# A nanobody against azobenzene reductase

A phenylalanine in a surface loop of azobenzene reductase sat at the centre of this binding site, surrounded by nonpolar side chains, helix-borne arginines and the end of the target chain. All structures and binding effects described here were computed, not measured.

Target sequence: MKVMVVAGSAREKSNTRGLAQTIKNHLEQLGVDVLFFDAGIHELPIYKGGTEAEHPNVMQLTRYAEEADAFFVCTPEYHSGMSGALKNAFDFLNGDYFRGKPAMIAAVGGGGKGGINALNDLRTVLRALYAFVLPEQYITDAVCYNDRCELVHEDSRTKLNDMAQQLVRVTEALGK

Starting nanobody: EVQLVESGGGLVQAGGSLRLSCVASGITLNDGGMAWYRQPPGNERDWVATIIGGRTGYADSVKGRFTVSRDNAKNTLYLQMNSLEPEDTATYYCWDQDYDIWGQGTLVTVSS

Predicted complex (target, then binder):
């Protein structure tokens, strides 16, 4: 089983990367082959519908999405939406990569009730790509991370582990 | 005014059968993803079954006993539950992915 984990922040230092890394580690402990895509490392050109789609990082993005049996997508909340880098990544993809594949979503919010609008935005985009986005979702706040952007909040790590297990269960049950 | 309304729950003896219905209104069902979840008394909501694009998947605890199906002409999702066990006692909810909505739930009680 292959799961694509997406760290949807283009920032060099990012709690969103720490969130995605935690999910990657949980999935690997379950024996999953993780396809890790990091918007801050695998820089993409701006989507224009042209030859920029031949960029090596775009080809890696599309190869990971094609090979994946399921997805776990992480985003910061920027202006009540997902990051621009993450949305640009999805603009290179189409429904054939996602159709009927399970997906889970999680966000890094600014505190309080922050992050829910980014998740609503992300859920809308993934549904338009025909992914099966499960109802389980989670929002972490900046206080959940240490100075190295590692997720250290115990309850958040436990919840994300439960979500990782659920993604695997649903993916296996649907077959392929 | 989008709604999902579950029905068909009730009291049944172990080994019995029930068919749950989830009728959608304000939307038209298609080949999109829908699921059944259940919440046992005093516990969290657990995944039961999924239907998407003609594919079906079941939790291990219900596989072989439960069947999910969808009739788009009747705008209805079904859960056929056979060989019921006391641990199947729960409130059963349907969920629609496209609208991210839940029904109100229907209670199933399985007596030994």
């Amino acid at each position: 089983m292959k799961v694509m984990v997406v760290a949807g922040s283009a920032r060099e230092k990012s709690n969103t990367r720490g969130l995605a890394q935690t999910i990657k580690n949980h999935l690997e402990q379950l024996g999953v082959d993780v396809l890790f895509f990091d918007a801050g490392i695998h820089e993409l050109p701006i989507y224009k519908g042209g030859t920029e789609a031949e960029h090596p990082n775009v080809m890696q993005l599309t190869r990971y999405a094609e090979e994946a049996d399921a997805f776990f997508v992480c985003t910061p909340e920027y202006h009540s939406g997902m990051s621009g880098a993450l949305k640009n990544a999805f603009d290179f993809l189409n429904g054939d990569y996602f159709r009927g594949k399970p997906a889970m979503i999680a966000a890094v919010g600014g505190g309080g009730k922050g992050g829910i609008n980014a998740l609503n935005d992300l859920r809308t985009v993934l549904r338009a790509l025909y992914a099966f986005v499960l109802p389980e979702q989670y929002i972490t706040d900046a206080v959940c991370y240490n100075d190295r952007c590692e997720l250290v909040h115990e309850d958040s790590r436990t919840k994300l582990n439960d979500m990782a297990q659920q993604l695997v269960r649903v993916t296996e049950a649907l077959g392929k | 005014e989008v709604q999902l309304v579950e029905s068909g729950g009730g009291l049944v003896q172990a080994g019995g059968s029930l068919r749950l219905s989830c009728v959608a209104s304000g939307i038209t069902l298609n080949d999109g993803g829908m699921a059944w979840y259940r919440q046992p008394p005093g516990n969290e909501r657990d995944w039961v079954a999924t239907i998407i694009g003609g594919r079906t998947g079941y939790a291990d605890s219900v596989k072989g006993r439960f069947t999910v199906s969808r009739d788009n002409a009747k705008n209805t999702l079904y859960l056929q539950m056979n060989s019921l066990e006391p641990e199947d006692t729960a409130t059963y909810y349907c969920w629609d992915q496209d609208y991210d909505i839940w029904g109100q739930g229907t209670l199933v009680t399985v007596s030994s």

Residues were numbered sequentially along each chain, not by an antibody scheme. The phenylalanine, target F132, touched binder T50 and I52 from CDR2 and W95 and Q97 from CDR3. CDR2 also reached target G100, L174 and G175, while CDR3 met target R123 and R127. In the binder's framework, Y37 and W102 lay against target P135, and W47 against target V170 and A173. Each candidate was made from the best design so far and compared with it.

## CDR2 and the end of the target chain

The first candidate carried R55L in CDR2, which was predicted to impair binding severely. Binder R55 had hydrogen-bonded to the backbone of target G100, L174 and G175 while resting against L174. With leucine, the nanobody could not be placed reliably on the target. A leucine side chain cannot donate hydrogen bonds, so the mutation probably removed an anchor. R55 stayed.

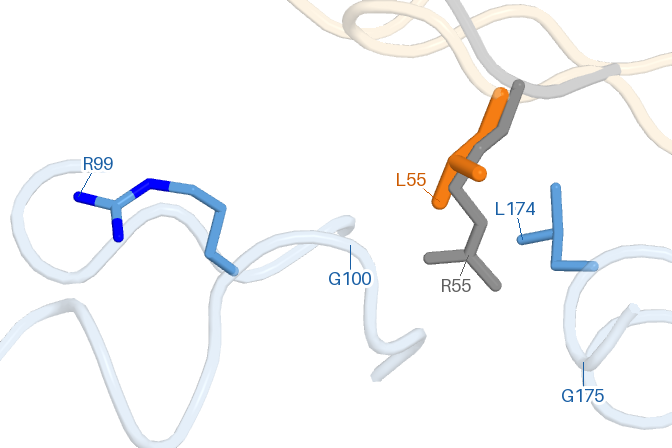
R55L beside target R99, G100, L174 and G175, with the old side chain gray, the new one orange and target residues blue. Throughout, dashed lines are the polar contacts of just the one model drawn; the text counts only contacts that most of the models share.

I52L, also in CDR2, was predicted to improve binding and was carried forward. Leucine touched the same target residues as isoleucine: G100, F132 and L174. Elsewhere, binder W47 gained a contact with target Q166. The two side chains are equal in size, but leucine branches farther from the backbone, which may have let it settle more comfortably on this nonpolar surface.

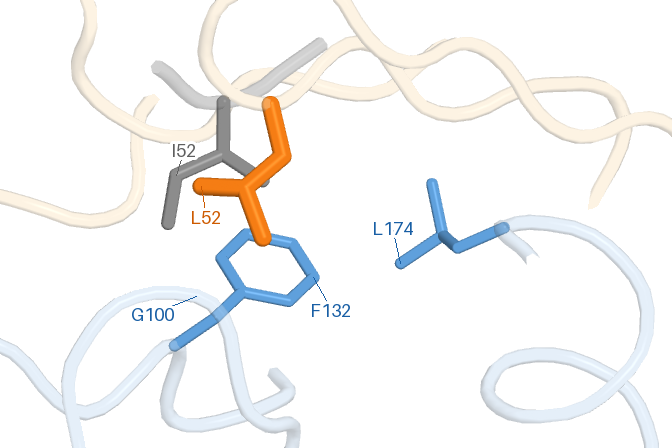
I52L with target G100, F132 and L174.

## CDR3 near target R127, and the outlying CDR1

Combining Y58K in CDR2 with D98N and Y99F in CDR3 left predicted binding about the same, and the mutations were not kept. Before and after, binder position 58 only grazed target A173, and position 99 only grazed target R127. The backbone of binder D98 had hydrogen-bonded to that arginine, whereas N98 hardly reached it. These positions apparently had some freedom, though opposing effects could have cancelled.

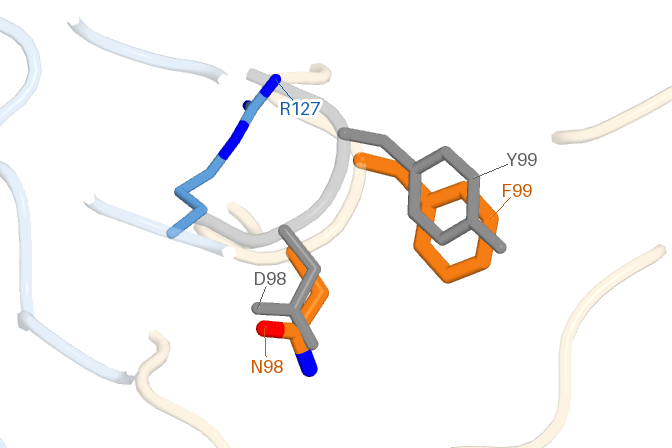
D98N and Y99F next to target R127.

The next candidate paired N30D in CDR1 with Q97S in CDR3 and was predicted to improve binding. Binder position 30 had no lasting target contact in either form. Binder Q97 had lain against target R127 and F132, hydrogen-bonding to R127 through its own backbone and also to the backbone of target A131. Serine kept only the F132 contact.

Lost contacts did not explain a gain. A smaller residue may have eased crowding, or the new negative charge may have suited a site bearing arginines, but neither mutation was tested alone. Both joined the best design so far.

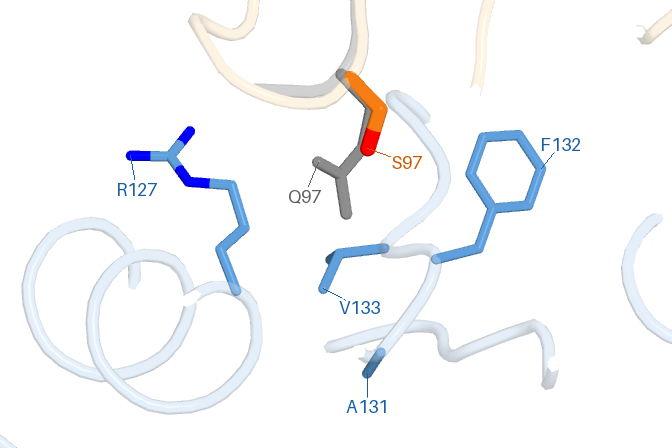
Q97S among target R127, A131, F132 and V133.

T28D in CDR1 made no appreciable difference to predicted binding and was dropped. Neither threonine nor aspartate held a steady contact with the target, so adding negative charge to this loop was evidently not enough in itself.

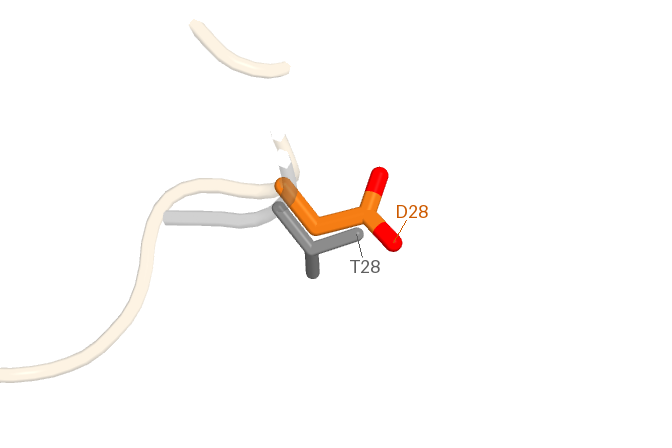
T28D, with no target residue near enough to be drawn.

## The nonpolar patch around target F132 and L174

Together, G57Y in CDR2 and W95L in CDR3 were predicted to impair binding greatly, and both were discarded. Binder W95 had spread across target F132, L134 and P135, while binder G57 had just brushed target A173 and L174. The candidate gave no dependable model of the complex. Leucine may have covered too little of the surface under the broad tryptophan ring, tyrosine may have been too large for the glycine's place, or both.

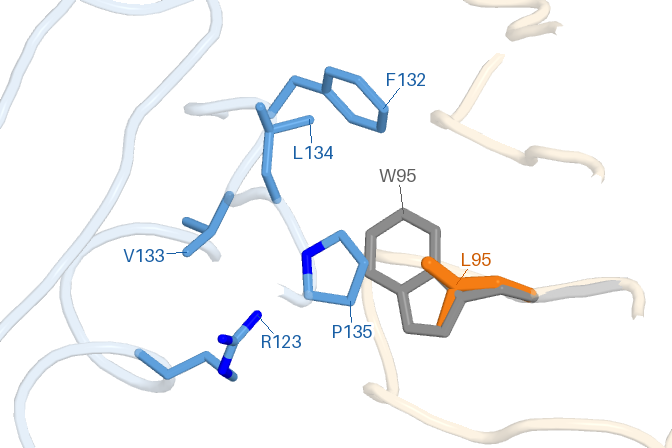
W95L laid onto the earlier design's pose, with target R123, F132, V133, L134 and P135.

A large impairment was also predicted for the CDR2 combination L52K, T56D and G57Y, which was set aside. Binder L52 had nestled against target G100, F132 and L174, with binder T56 and G57 at the fringe of target A173 and L174. No trustworthy bound arrangement emerged. Burying a charged lysine against nonpolar groups is costly and was one plausible cause. G57Y, shared with the previous candidate, was another.

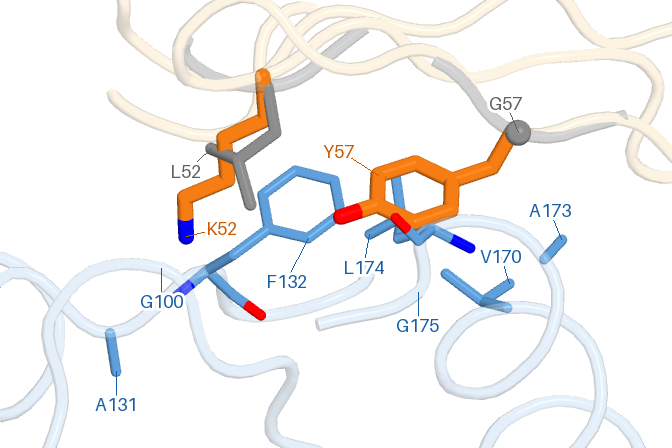
L52K and G57Y laid onto the earlier design's pose, near target G100, F132, A173 and L174.

R55T in CDR2 with W95I in CDR3 was predicted to impair binding sharply and was not retained. Binder R55 had bonded to the backbone of target G100 and G175, and binder W95 had covered target F132, L134 and P135. With the shorter replacements, the nanobody's position became uncertain. Losing the arginine could have sufficed, as R55L suggested, so the cost of losing the tryptophan remained unresolved.

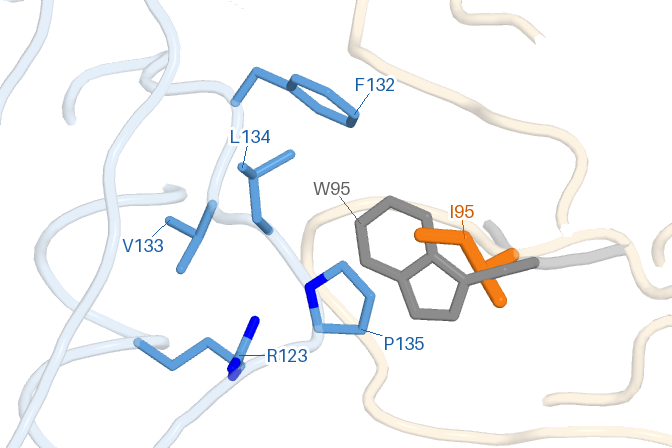
W95I with target R123, F132, V133, L134 and P135.

On its own, L52R in CDR2 was predicted to impair binding heavily, so leucine remained. Its contacts with target G100, F132 and L174 gave way to a complex that could not be modelled with confidence. Arginine was probably too long and too polar for a place that had accepted leucine and isoleucine. The same side chain had suited binder position 55, where the target's backbone offered hydrogen-bond partners.

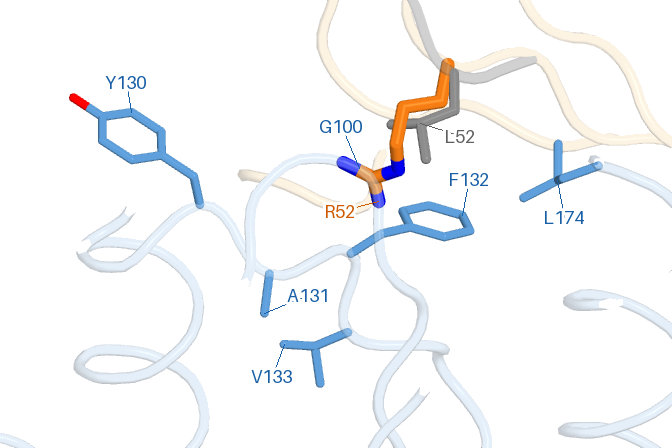
L52R laid onto the earlier design's pose, with target G100, Y130, A131, F132, V133 and L174.

## The binder's loops along target R123, R127 and F132

With Y99H in CDR3, predicted binding was essentially unchanged, and tyrosine was retained. Histidine skimmed target R127, just as tyrosine and phenylalanine had. The kind of ring seemed to matter little at this edge of the interface.

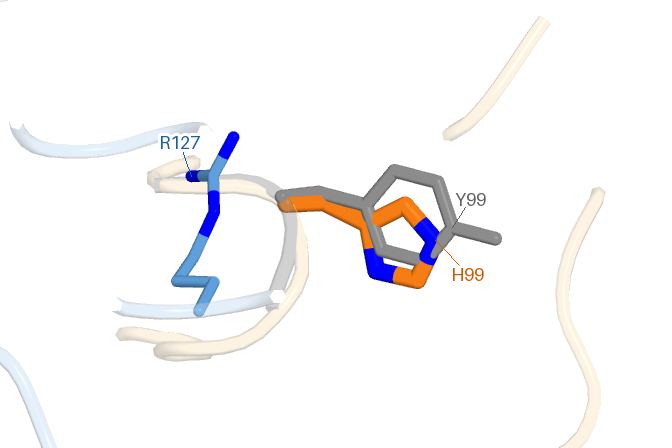
Y99H beside target R127.

G33V in CDR1 came with L52I in CDR2, and the pair was predicted to impair binding markedly. Binder G33 had lain just within reach of target F132, which binder L52 contacted directly. The candidate had no reliable placement and was rejected. Isoleucine had supported a defined interface in the starting design, although a less favourable one, so suspicion fell mainly on valine crowding the space beside the target's ring. That inference was not tested separately.

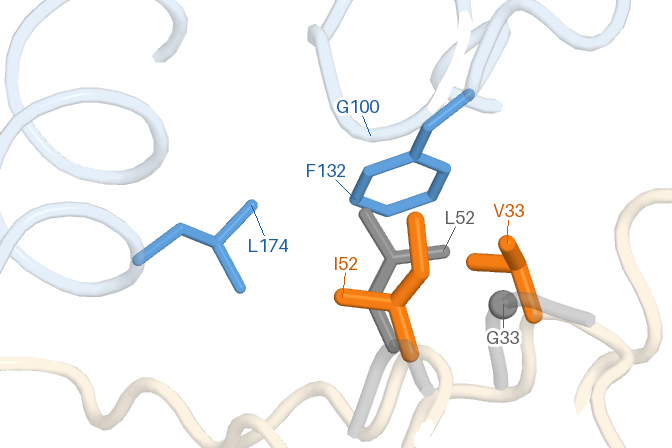
L52I and G33V with target G100, F132 and L174.

The candidate carrying M34I in CDR1, T50S in CDR2 and S97D in CDR3 was predicted to impair binding strongly and went no further. Binder position 34 stayed marginal to target F132. Binder S50, lacking threonine's methyl group, kept its contact with target F132 but lost target L174. Binder D97 still touched F132 and added a salt bridge and a backbone hydrogen bond to target R127.

Elsewhere, binder E44 gained a salt bridge to target K159, binder R55 shifted its packing from target L174 to G100, and binder W47 lost target Q166. The new charge pairs apparently failed to offset poorer nonpolar packing, although no single mutation could be blamed.

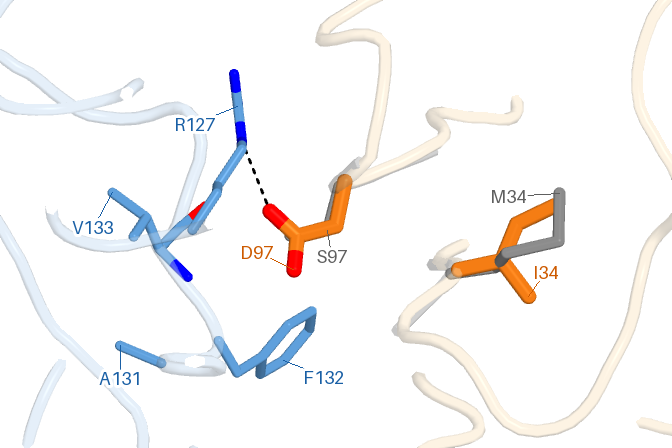
S97D and M34I with target R127, A131, F132 and V133.

G33A in CDR1, G57H in CDR2 and D98S in CDR3 were jointly predicted to impair binding severely, and none was kept. The binder's glycines had lightly touched the target, G33 at F132 and G57 at A173 and L174, while the backbone of binder D98 had bonded to target R127. No convincing complex was obtained. Because an earlier candidate had lost that bond with little effect, the glycines were the likelier cause. Adding side chains there may have created clashes or restricted the backbone.

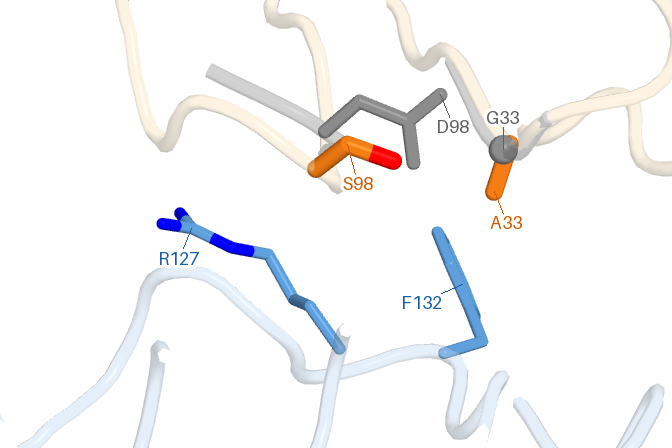
D98S and G33A laid onto the earlier design's pose, with target R127 and F132.

L29F in CDR1, G54E in CDR2 and D100N in CDR3 were together predicted to improve binding, and all were adopted. Binder positions 29 and 54 made no persistent target contact before or after. Binder N100 still rested against target R123 but, being neutral, lost the aspartate's salt bridge. The contacts did not account for the improvement, though they suggested that this salt bridge was dispensable.

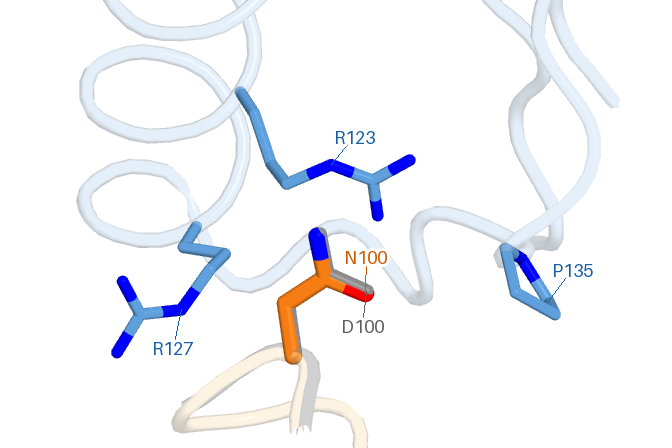
D100N with target R123, R127 and P135.

Pairing T50K in CDR2 with S97W in CDR3 was predicted to impair binding greatly, leaving the best design so far in place. Binder T50 had touched target F132 and L174, and binder S97 had also touched F132. With both enlarged, the model found no clear way to seat the nanobody. Charge on the nonpolar patch or excess bulk beside the target's ring could each have been responsible.

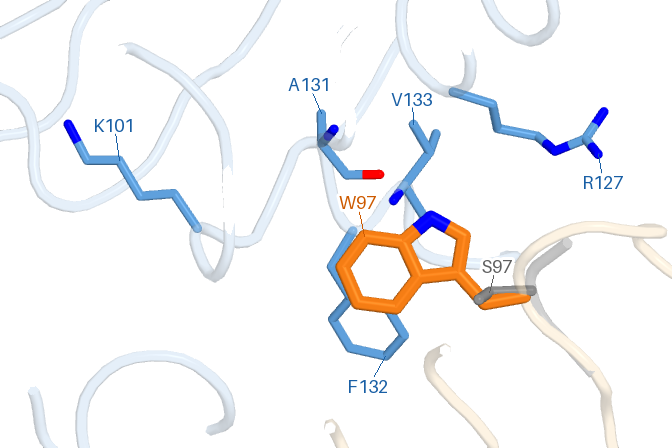
S97W laid onto the earlier design's pose, with target K101, R127, A131, F132 and V133.

## The whole interface

The best design overall carried L29F, N30D, I52L, G54E, Q97S and D100N. It was predicted to bind far better than the starting nanobody, and its interface was modelled with confidence.

Final nanobody: EVQLVESGGGLVQAGGSLRLSCVASGITFDDGGMAWYRQPPGNERDWVATILGERTGYADSVKGRFTVSRDNAKNTLYLQMNSLEPEDTATYYCWDSDYNIWGQGTLVTVSS

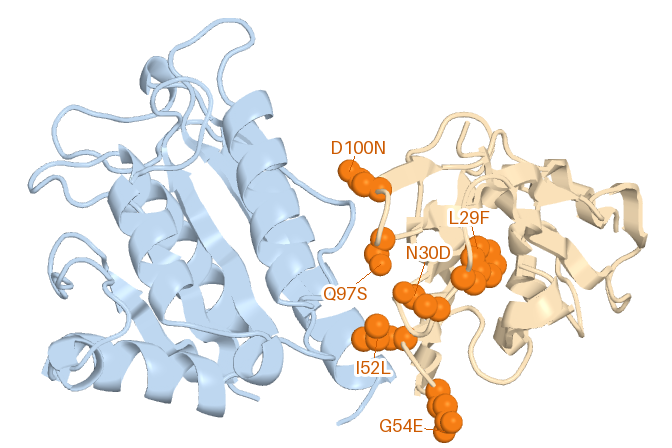
The final complex, with the target pale blue, the binder pale orange and side chains that differ from the start as orange spheres.

The predictions favoured a binder that covered target F132 and L174 with closely fitting, uncharged side chains. The clearest evidence came from single mutations: binder position 52 preferred leucine to isoleucine and rejected arginine, while position 55 preferred arginine to leucine, probably for its hydrogen bonds to the target's backbone. Combined mutations pointed less directly to threonine at binder position 50, a broad aromatic ring at 95 and a small neutral residue at 97. Binder Y37, W47 and W102 completed the interface along target P135, E136 and the helix from Q166 to A173, but were never varied.

The predictions argued against placing charge on the nonpolar patch and, more tentatively, against replacing binder G33 or G57. Binder positions 28 and 99 tolerated the changes tried. Salt bridges to target R123 and R127 were a poor guide to predicted binding, which seemed to depend more on a snug nonpolar core held beside the binder's R55 anchor.